Biochemist: A loop proline lies next to a run of charged helical residues at our site on the target, a DUF2795 domain-containing protein from Streptomyces.

The target sequence is: MYLPVGPVRRADRQDHQDSEETAMASISPIDLQKALKGAEYPASRDDLVTLARDNGADDTLVEKLADAPTDEFDGPNDVQKAVFGNE

The starting nanobody is: QVQLVETGGGLVQAGGSLRLSCVASGGTSSISAMGWFRQAPGKERDFVAGISIKSGFTYYQDSVKGRFTISRDNAKNTVYLQMNSLKPEDTAVYYCKAQVRIPGSRYDSVPVWGRGTLVTVSS

Predicted structure:
């Protein structure tokens, strides 16, 4: 089956949170930043899943990346929304 | 095996609305995301909108933001695409896609596609 390359355009950037874990019981934006160290955008979902696993990310974070409905991310804002949005 | 059936396509005048439906059956507990892609004649199949099943995260192609809304029926394995303010450039075959997790894998998936439904926007 041919998978189309997603036409996903640039998304807003939201990596500038200063807070750490105290507001949450689980994963923080800093955890995501560490998980995606070395990412280059646009990036495929599968490549980001592999990268996050290689960087030692928590399994819950990796699952949220793997559950994204697009095959490709234009930037870190879209990735942050896939992990933290609608929680 | 997961199967997808699309309905709701048709002919509509510019500025009009359509609602597409995609019903998933078989093995549906393995579906991690669902979405819509479209293919106009002579063009590649492009992502339109999608939803992550567990989180409810929705994502849209920029050209449809504010006009299209993807939603999911909580009681059924059905996703909808509400298409408002339709334009002639929205004319395409619309395909439903399900991202199906491979048994025994936490992260790996395969796509399942519907047969598509034609949307024609005139004028």
């Amino acid at each position: 089956m041919y998978l189309p390359v997603g036409p996903v355009r640039r998304a807003d950037r939201q990596d500038h949170q200063d807070s750490e874990e105290t507001a949450m019981a689980s994963i923080s934006p800093i955890d995501l930043q560490k998980a995606l160290k070395g990412a280059e955008y646009p990036a495929s979902r599968d490549d980001l899943v592999t990268l996050a696993r290689d960087n030692g990310a928590d399994d819950t974070l990796v699952e949220k990346l793997a559950d994204a409905p697009t095959d490709e991310f234009d930037g870190p804002n879209d990735v942050q929304k896939a992990v933290f949005g609608n929680e | 095996q997961v199967q997808l059936v699309e309905t709701g396509g048709g002919l509509v005048q510019a500025g009009g609305s359509l609602r597409l439906s995609c019903v998933a059956s078989g093995g549906t507990s393995s579906i991690s995301a669902m979405g819509w892609f479209r293919q106009a004649p002579g063009k590649e199949r492009d992502f339109v909108a999608g939803i992550s099943i567990k989180s409810g995260f929705t994502y849209y192609q920029d050209s449809v933001k504010g006009r299209f809304t993807i939603s999911r029926d909580n009681a059924k394995n059905t996703v909808y695409l509400q298409m408002n303010s339709l334009k002639p450039e929205d004319t395409a075959v619309y395909y439903c896609k399900a991202q199906v997790r491979i048994p025994g894998s936490r992260y790996d998936s395969v796509p399942v596609w519907g047969r598509g439904t034609l949307v024609t926007v005139s004028s």

Structural biologist: Numbering runs sequentially along each chain, not by an antibody scheme. All structures and binding effects here are inferred by computation rather than observed.

Biochemist: If p.Tyr107Leu goes into the binder's CDR3, is the complex more or less stable?

Structural biologist: Less stable, by prediction. Tyr107 rests against the target's Arg53, Val62, Glu63 and Ala66 and hydrogen bonds to Asp59. With leucine, no reliable pose emerges, perhaps because it cannot cover that helical surface as a ring does.

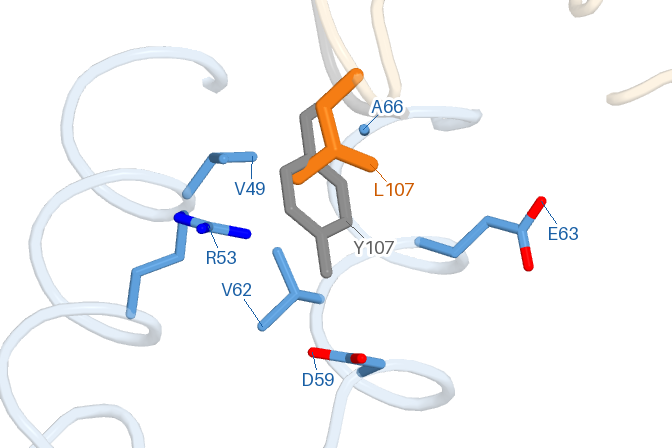
Close-up of p.Tyr107Leu near Arg53, Asp59, Val62 and Glu63, with the old side chain gray, the new one orange and target residues blue. Throughout, dashed lines are the polar contacts of just the one model drawn; the text goes by what most predictions agree on, which may be fewer bonds.

Biochemist: What's the binding verdict on p.Pro111Trp?

Structural biologist: Very unfavorable: much weaker predicted binding, with an uncertain pose. This CDR3 proline has no lasting target contact, so contacts don't explain it. Its rigidity may help shape the loop.

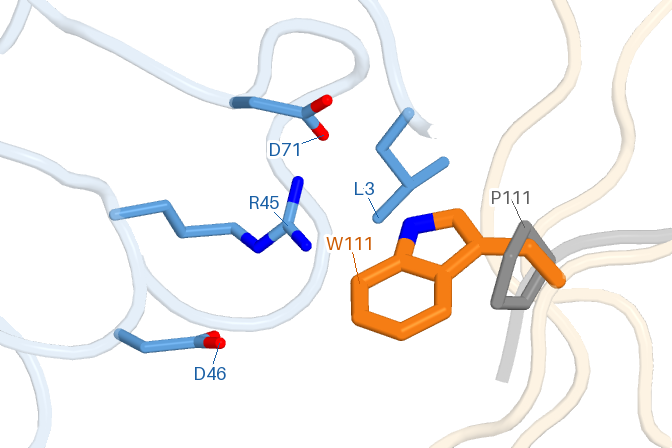
The p.Pro111Trp variant laid onto the baseline pose, near target Arg45, Asp46 and Asp71.

Biochemist: Does p.Gly56Arg weaken or strengthen the association?

Structural biologist: Neither, in the model. Glycine and arginine alike make no persistent target contact from this CDR2 position, so the added charge apparently finds no partner. Gly56 stays.

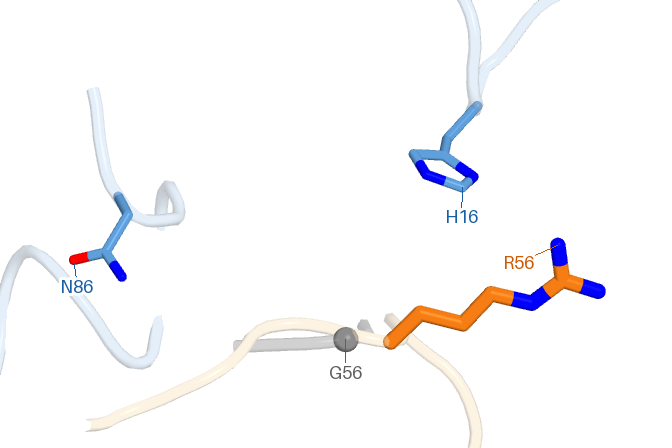
Close-up of p.Gly56Arg with target His16 and Asn86.

Biochemist: Is p.Arg101His preferred over the baseline?

Structural biologist: No, the baseline is predicted to bind far better. Arg101, in CDR3, forms a salt bridge with the target's Asp67. Histidine is shorter and mostly uncharged, which may be why the variant finds no dependable pose.

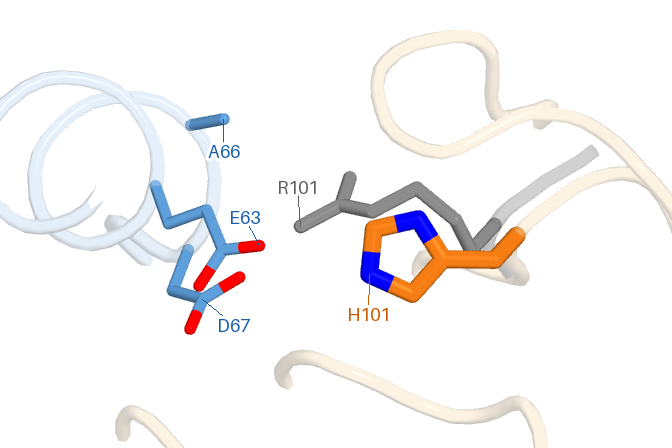
The p.Arg101His variant overlaid on the baseline pose, beside target Glu63, Ala66 and Asp67.

Biochemist: Does swapping in p.Tyr107Phe improve our hit?

Structural biologist: Yes, a predicted improvement, and it becomes the baseline. The hydrogen bond to the target's Asp59 goes, but the ring keeps its other contacts and now packs against Val49 and Asp59 too. Given the leucine result, I infer that the ring matters and the hydroxyl is dispensable.

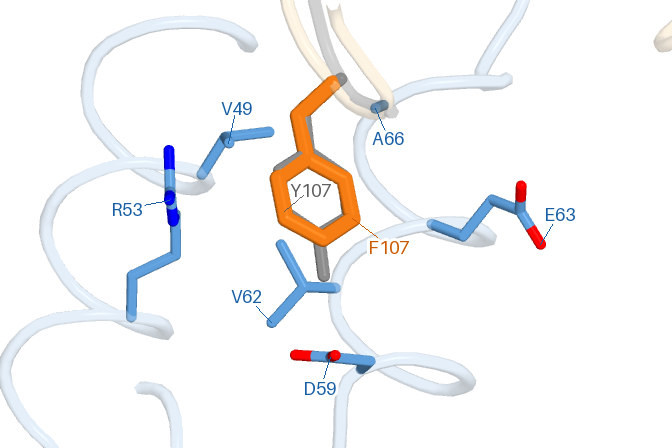
Close-up of p.Tyr107Phe among target Val49, Arg53, Asp59, Val62, Glu63 and Ala66.

Biochemist: So if I introduce p.Tyr59Val, does binding go down?

Structural biologist: No, predicted binding goes up, and we keep it. In CDR2, Tyr59 touches the target's Thr70 and Asp78, hydrogen bonding to the latter. Valine gives up Asp78 and sits against Pro69 and Thr70, where a compact nonpolar group may fit more snugly. Elsewhere, binder Lys65 loses a potentially repulsive approach to target Lys81, and binder Arg106 stops packing against Glu63.

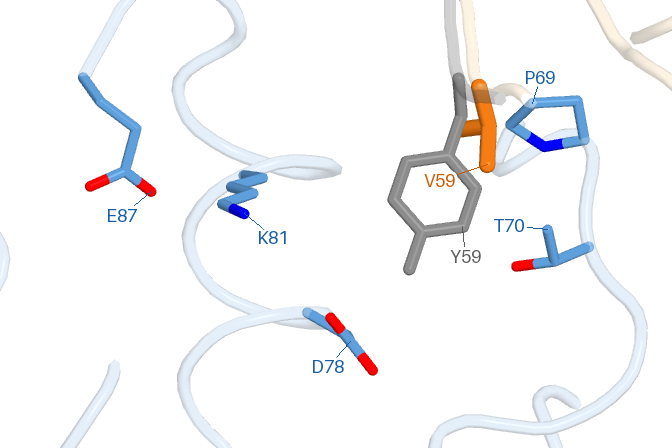
Close-up of p.Tyr59Val with target Pro69, Thr70 and Asp78.

Biochemist: With p.Phe57Val added, is the complex more or less stable?

Structural biologist: More stable in the calculation, so this joins the baseline too. CDR2's Phe57 lies against the target's Pro69, Lys81, Ala82 and Gly85. Valine keeps only Ala82 and Gly85, but binder Val59 now reaches Ala82 as well. Less bulk may let this loop settle closer.

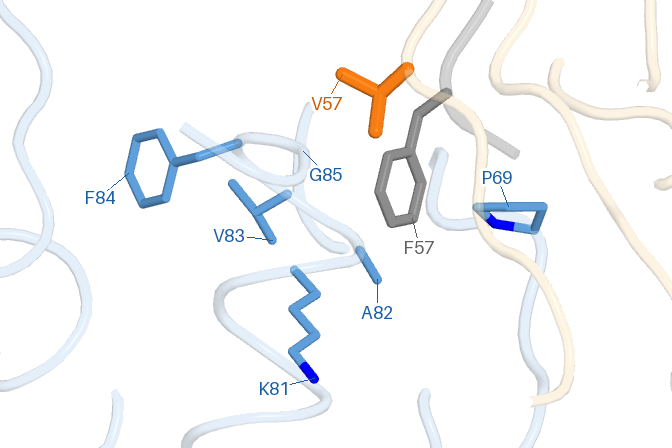
Close-up of p.Phe57Val with target Pro69, Lys81, Ala82 and Gly85.

Biochemist: What's the verdict on p.Ile51Met?

Structural biologist: Strongly unfavorable: binding is predicted to be much weaker. Either residue at this CDR2 position only grazes the target's Pro69. Binder Gln99 gains packing against target Arg45, while binder Phe107 loses it against Asp59. Those small shifts don't readily explain so large a drop.

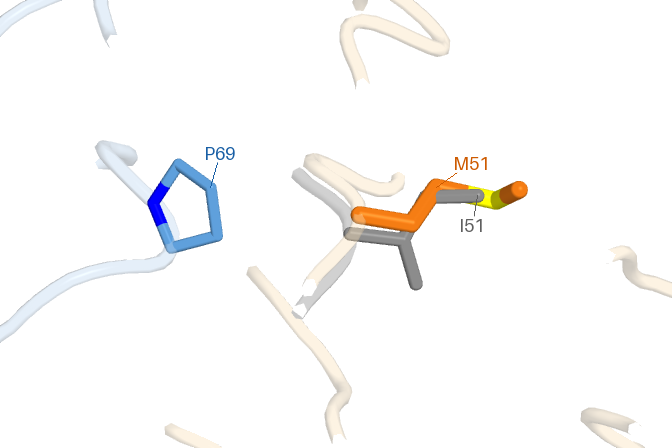
Close-up of p.Ile51Met with target Pro69.

Biochemist: Does p.Met34Tyr weaken or strengthen the association?

Structural biologist: It is predicted to do neither. Both side chains at this CDR1 position scarcely reach the target's Pro69, so the ring seems to add nothing to the interface. We retain methionine.

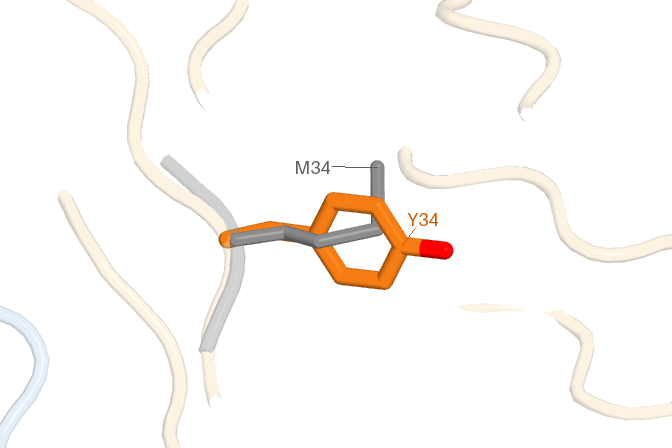
Close-up of p.Met34Tyr, with the old binder laid onto the new pose and no target residue near enough to draw.

Biochemist: Would p.Arg101Phe be preferred for engaging the target?

Structural biologist: No, the models favor the baseline by a wide margin and cannot place the variant with confidence. Phenylalanine offers no charge to pair with the target's Asp67, and nonpolar bulk is probably a poor neighbor for that carboxylate.

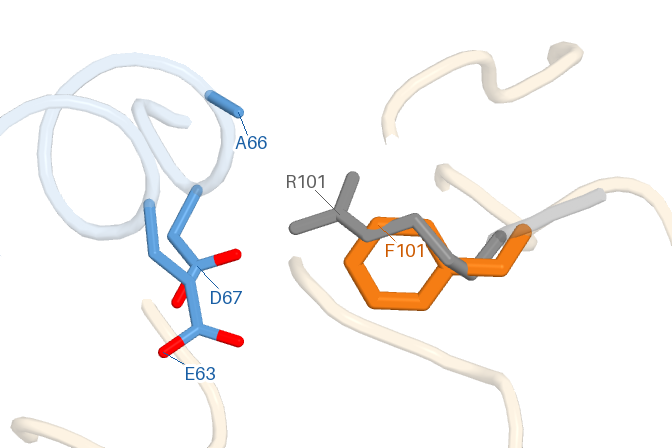
The p.Arg101Phe variant superimposed on the baseline pose, near target Glu63, Ala66 and Asp67.

Biochemist: Would switching to p.Arg101Pro improve our hit?

Structural biologist: No, it is a major predicted setback, again without a trustworthy pose. Proline cannot bridge to the target's Asp67 and also restricts the backbone. Histidine, phenylalanine and proline all lack arginine's long, positively charged reach, the likely common cause.

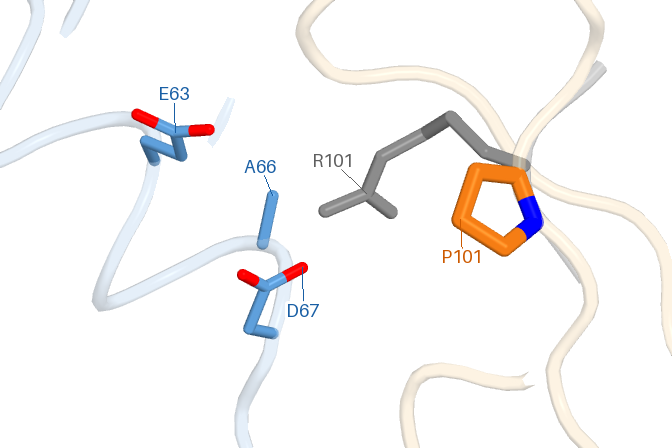
Close-up of p.Arg101Pro with target Glu63, Ala66 and Asp67.

Biochemist: If I introduce p.Phe107Val, does binding go down?

Structural biologist: Yes, predicted binding drops sharply. In the current baseline, Phe107 spans the target's Arg53, Asp59, Val62 and Glu63. Valine is presumably too short to do that, and no convincing pose results.

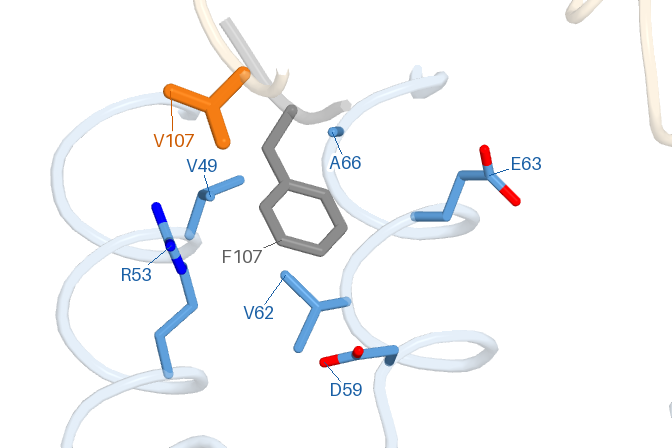
The p.Phe107Val variant laid onto the baseline pose, facing target Arg53, Asp59, Val62 and Glu63.

Biochemist: And with p.Phe107Leu, is the complex more or less stable?

Structural biologist: Much less stable, as modelled. Leucine merely brushes the target's Val49, Arg53, Val62 and Ala66, and the pose shifts. Binder Val59 loses target Thr70, and binder Arg106 loses both its packing and its salt bridge with Asp59. The flat ring appears to steady contacts well beyond its own.

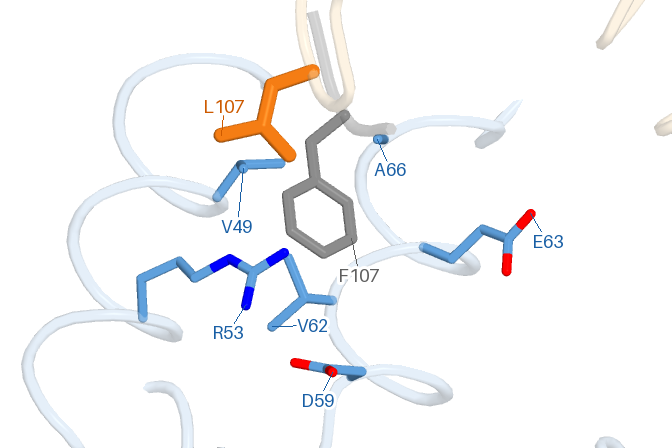
Close-up of p.Phe107Leu with target Val49, Arg53, Val62 and Ala66.

Biochemist: What's the binding verdict on p.Ser52Asp?

Structural biologist: Very unfavorable: far weaker computed binding, with no well-defined pose. CDR2's Ser52 hydrogen bonds to the backbone of the target's Asp67. Aspartate lacks the hydroxyl and brings negative charge toward an acidic residue; either could be responsible.

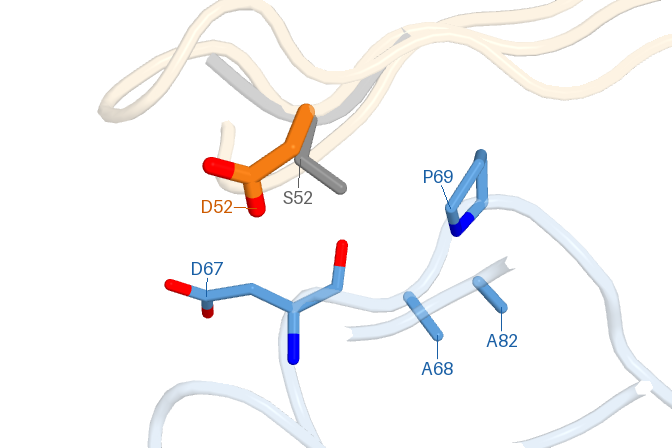
The p.Ser52Asp variant overlaid on the baseline pose, near target Asp67, Ala68 and Pro69.

Biochemist: Does p.Ser32Phe weaken or strengthen the association?

Structural biologist: It weakens it greatly in the prediction, leaving the pose in doubt. CDR1's Ser32 nestles against the target's Asp67. A large ring may crowd that aspartate, which binder Ser52 and Arg101 also engage.

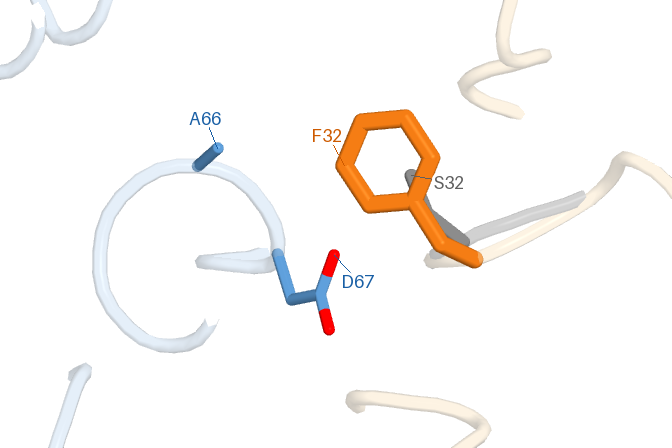
The p.Ser32Phe variant superimposed on the baseline pose, beside target Ala66 and Asp67.

Biochemist: Is p.Gly50Val preferred over the baseline?

Structural biologist: No, the baseline is expected to bind far better. Gly50, in CDR2, makes only glancing contact with the target's Pro69, and the valine variant has no reliable placement. There may be no room for a branched side chain here.

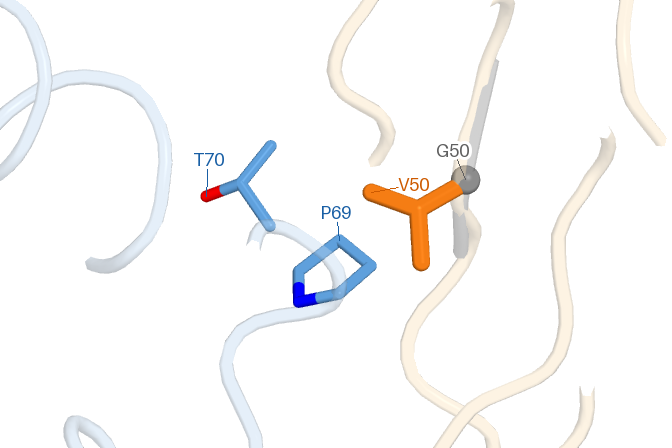
The p.Gly50Val variant laid onto the baseline pose, near target Pro69 and Thr70.

Biochemist: Does swapping in p.Phe107Arg improve our hit?

Structural biologist: No, it is a large computed setback, with no secure pose. Although the target's Asp59 and Glu63 border the ring's patch, so do Arg53 and Val62. A flexible cation probably cannot reproduce aromatic packing, and Arg53 may repel it.

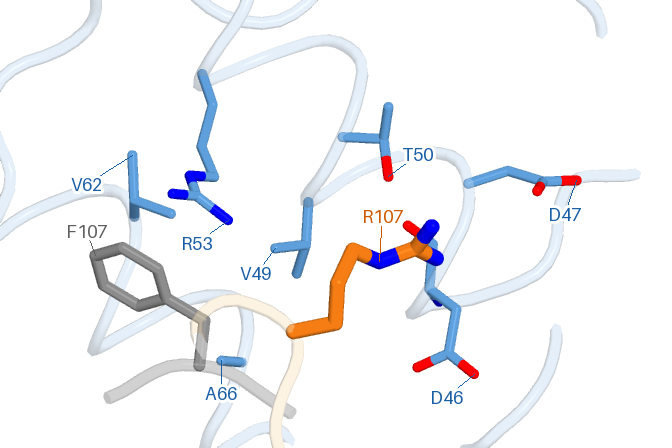
The p.Phe107Arg variant overlaid on the baseline pose, near target Val49, Arg53, Val62 and Ala66.

Biochemist: Which design comes out best overall?

Structural biologist: The one carrying p.Phe57Val, p.Tyr59Val and p.Tyr107Phe. It is predicted to bind far better than the start, with a confidently modelled interface.

Its sequence is: QVQLVETGGGLVQAGGSLRLSCVASGGTSSISAMGWFRQAPGKERDFVAGISIKSGVTVYQDSVKGRFTISRDNAKNTVYLQMNSLKPEDTAVYYCKAQVRIPGSRFDSVPVWGRGTLVTVSS

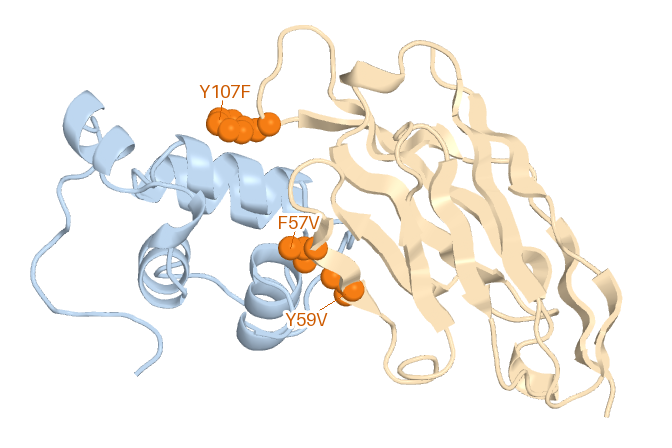
The whole final complex, with the target pale blue, the binder pale orange and side chains that differ from the start as orange spheres.

Biochemist: So what does this target want from a binder?

Structural biologist: The predictions favor an aromatic ring at binder position 107, with phenylalanine ahead of tyrosine, against the target's helical patch of Arg53, Asp59, Val62 and Glu63. Around the target's Asp67, they favor arginine at 101 for the salt bridge and small serines at 32 and 52. Compact valines at 57 and 59 suit the target's Pro69, Thr70, Ala82 and Gly85 better than the original rings.

Other modelled contacts go untested by substitution: binder Arg106 pairs with Asp59 and Glu63, Lys97 pairs with Asp71, Gln99 hydrogen bonds to Arg45 and the Ala66 backbone, and Ala33 and Phe47 meet Pro69 and Thr70, respectively.

The predictions argue against aliphatic or charged replacements at 107, losing the charge at 101, an acid at 52, and added bulk at 32 or 50. They also favor keeping the binder's Ile51 and Pro111, although neither makes much contact with the target.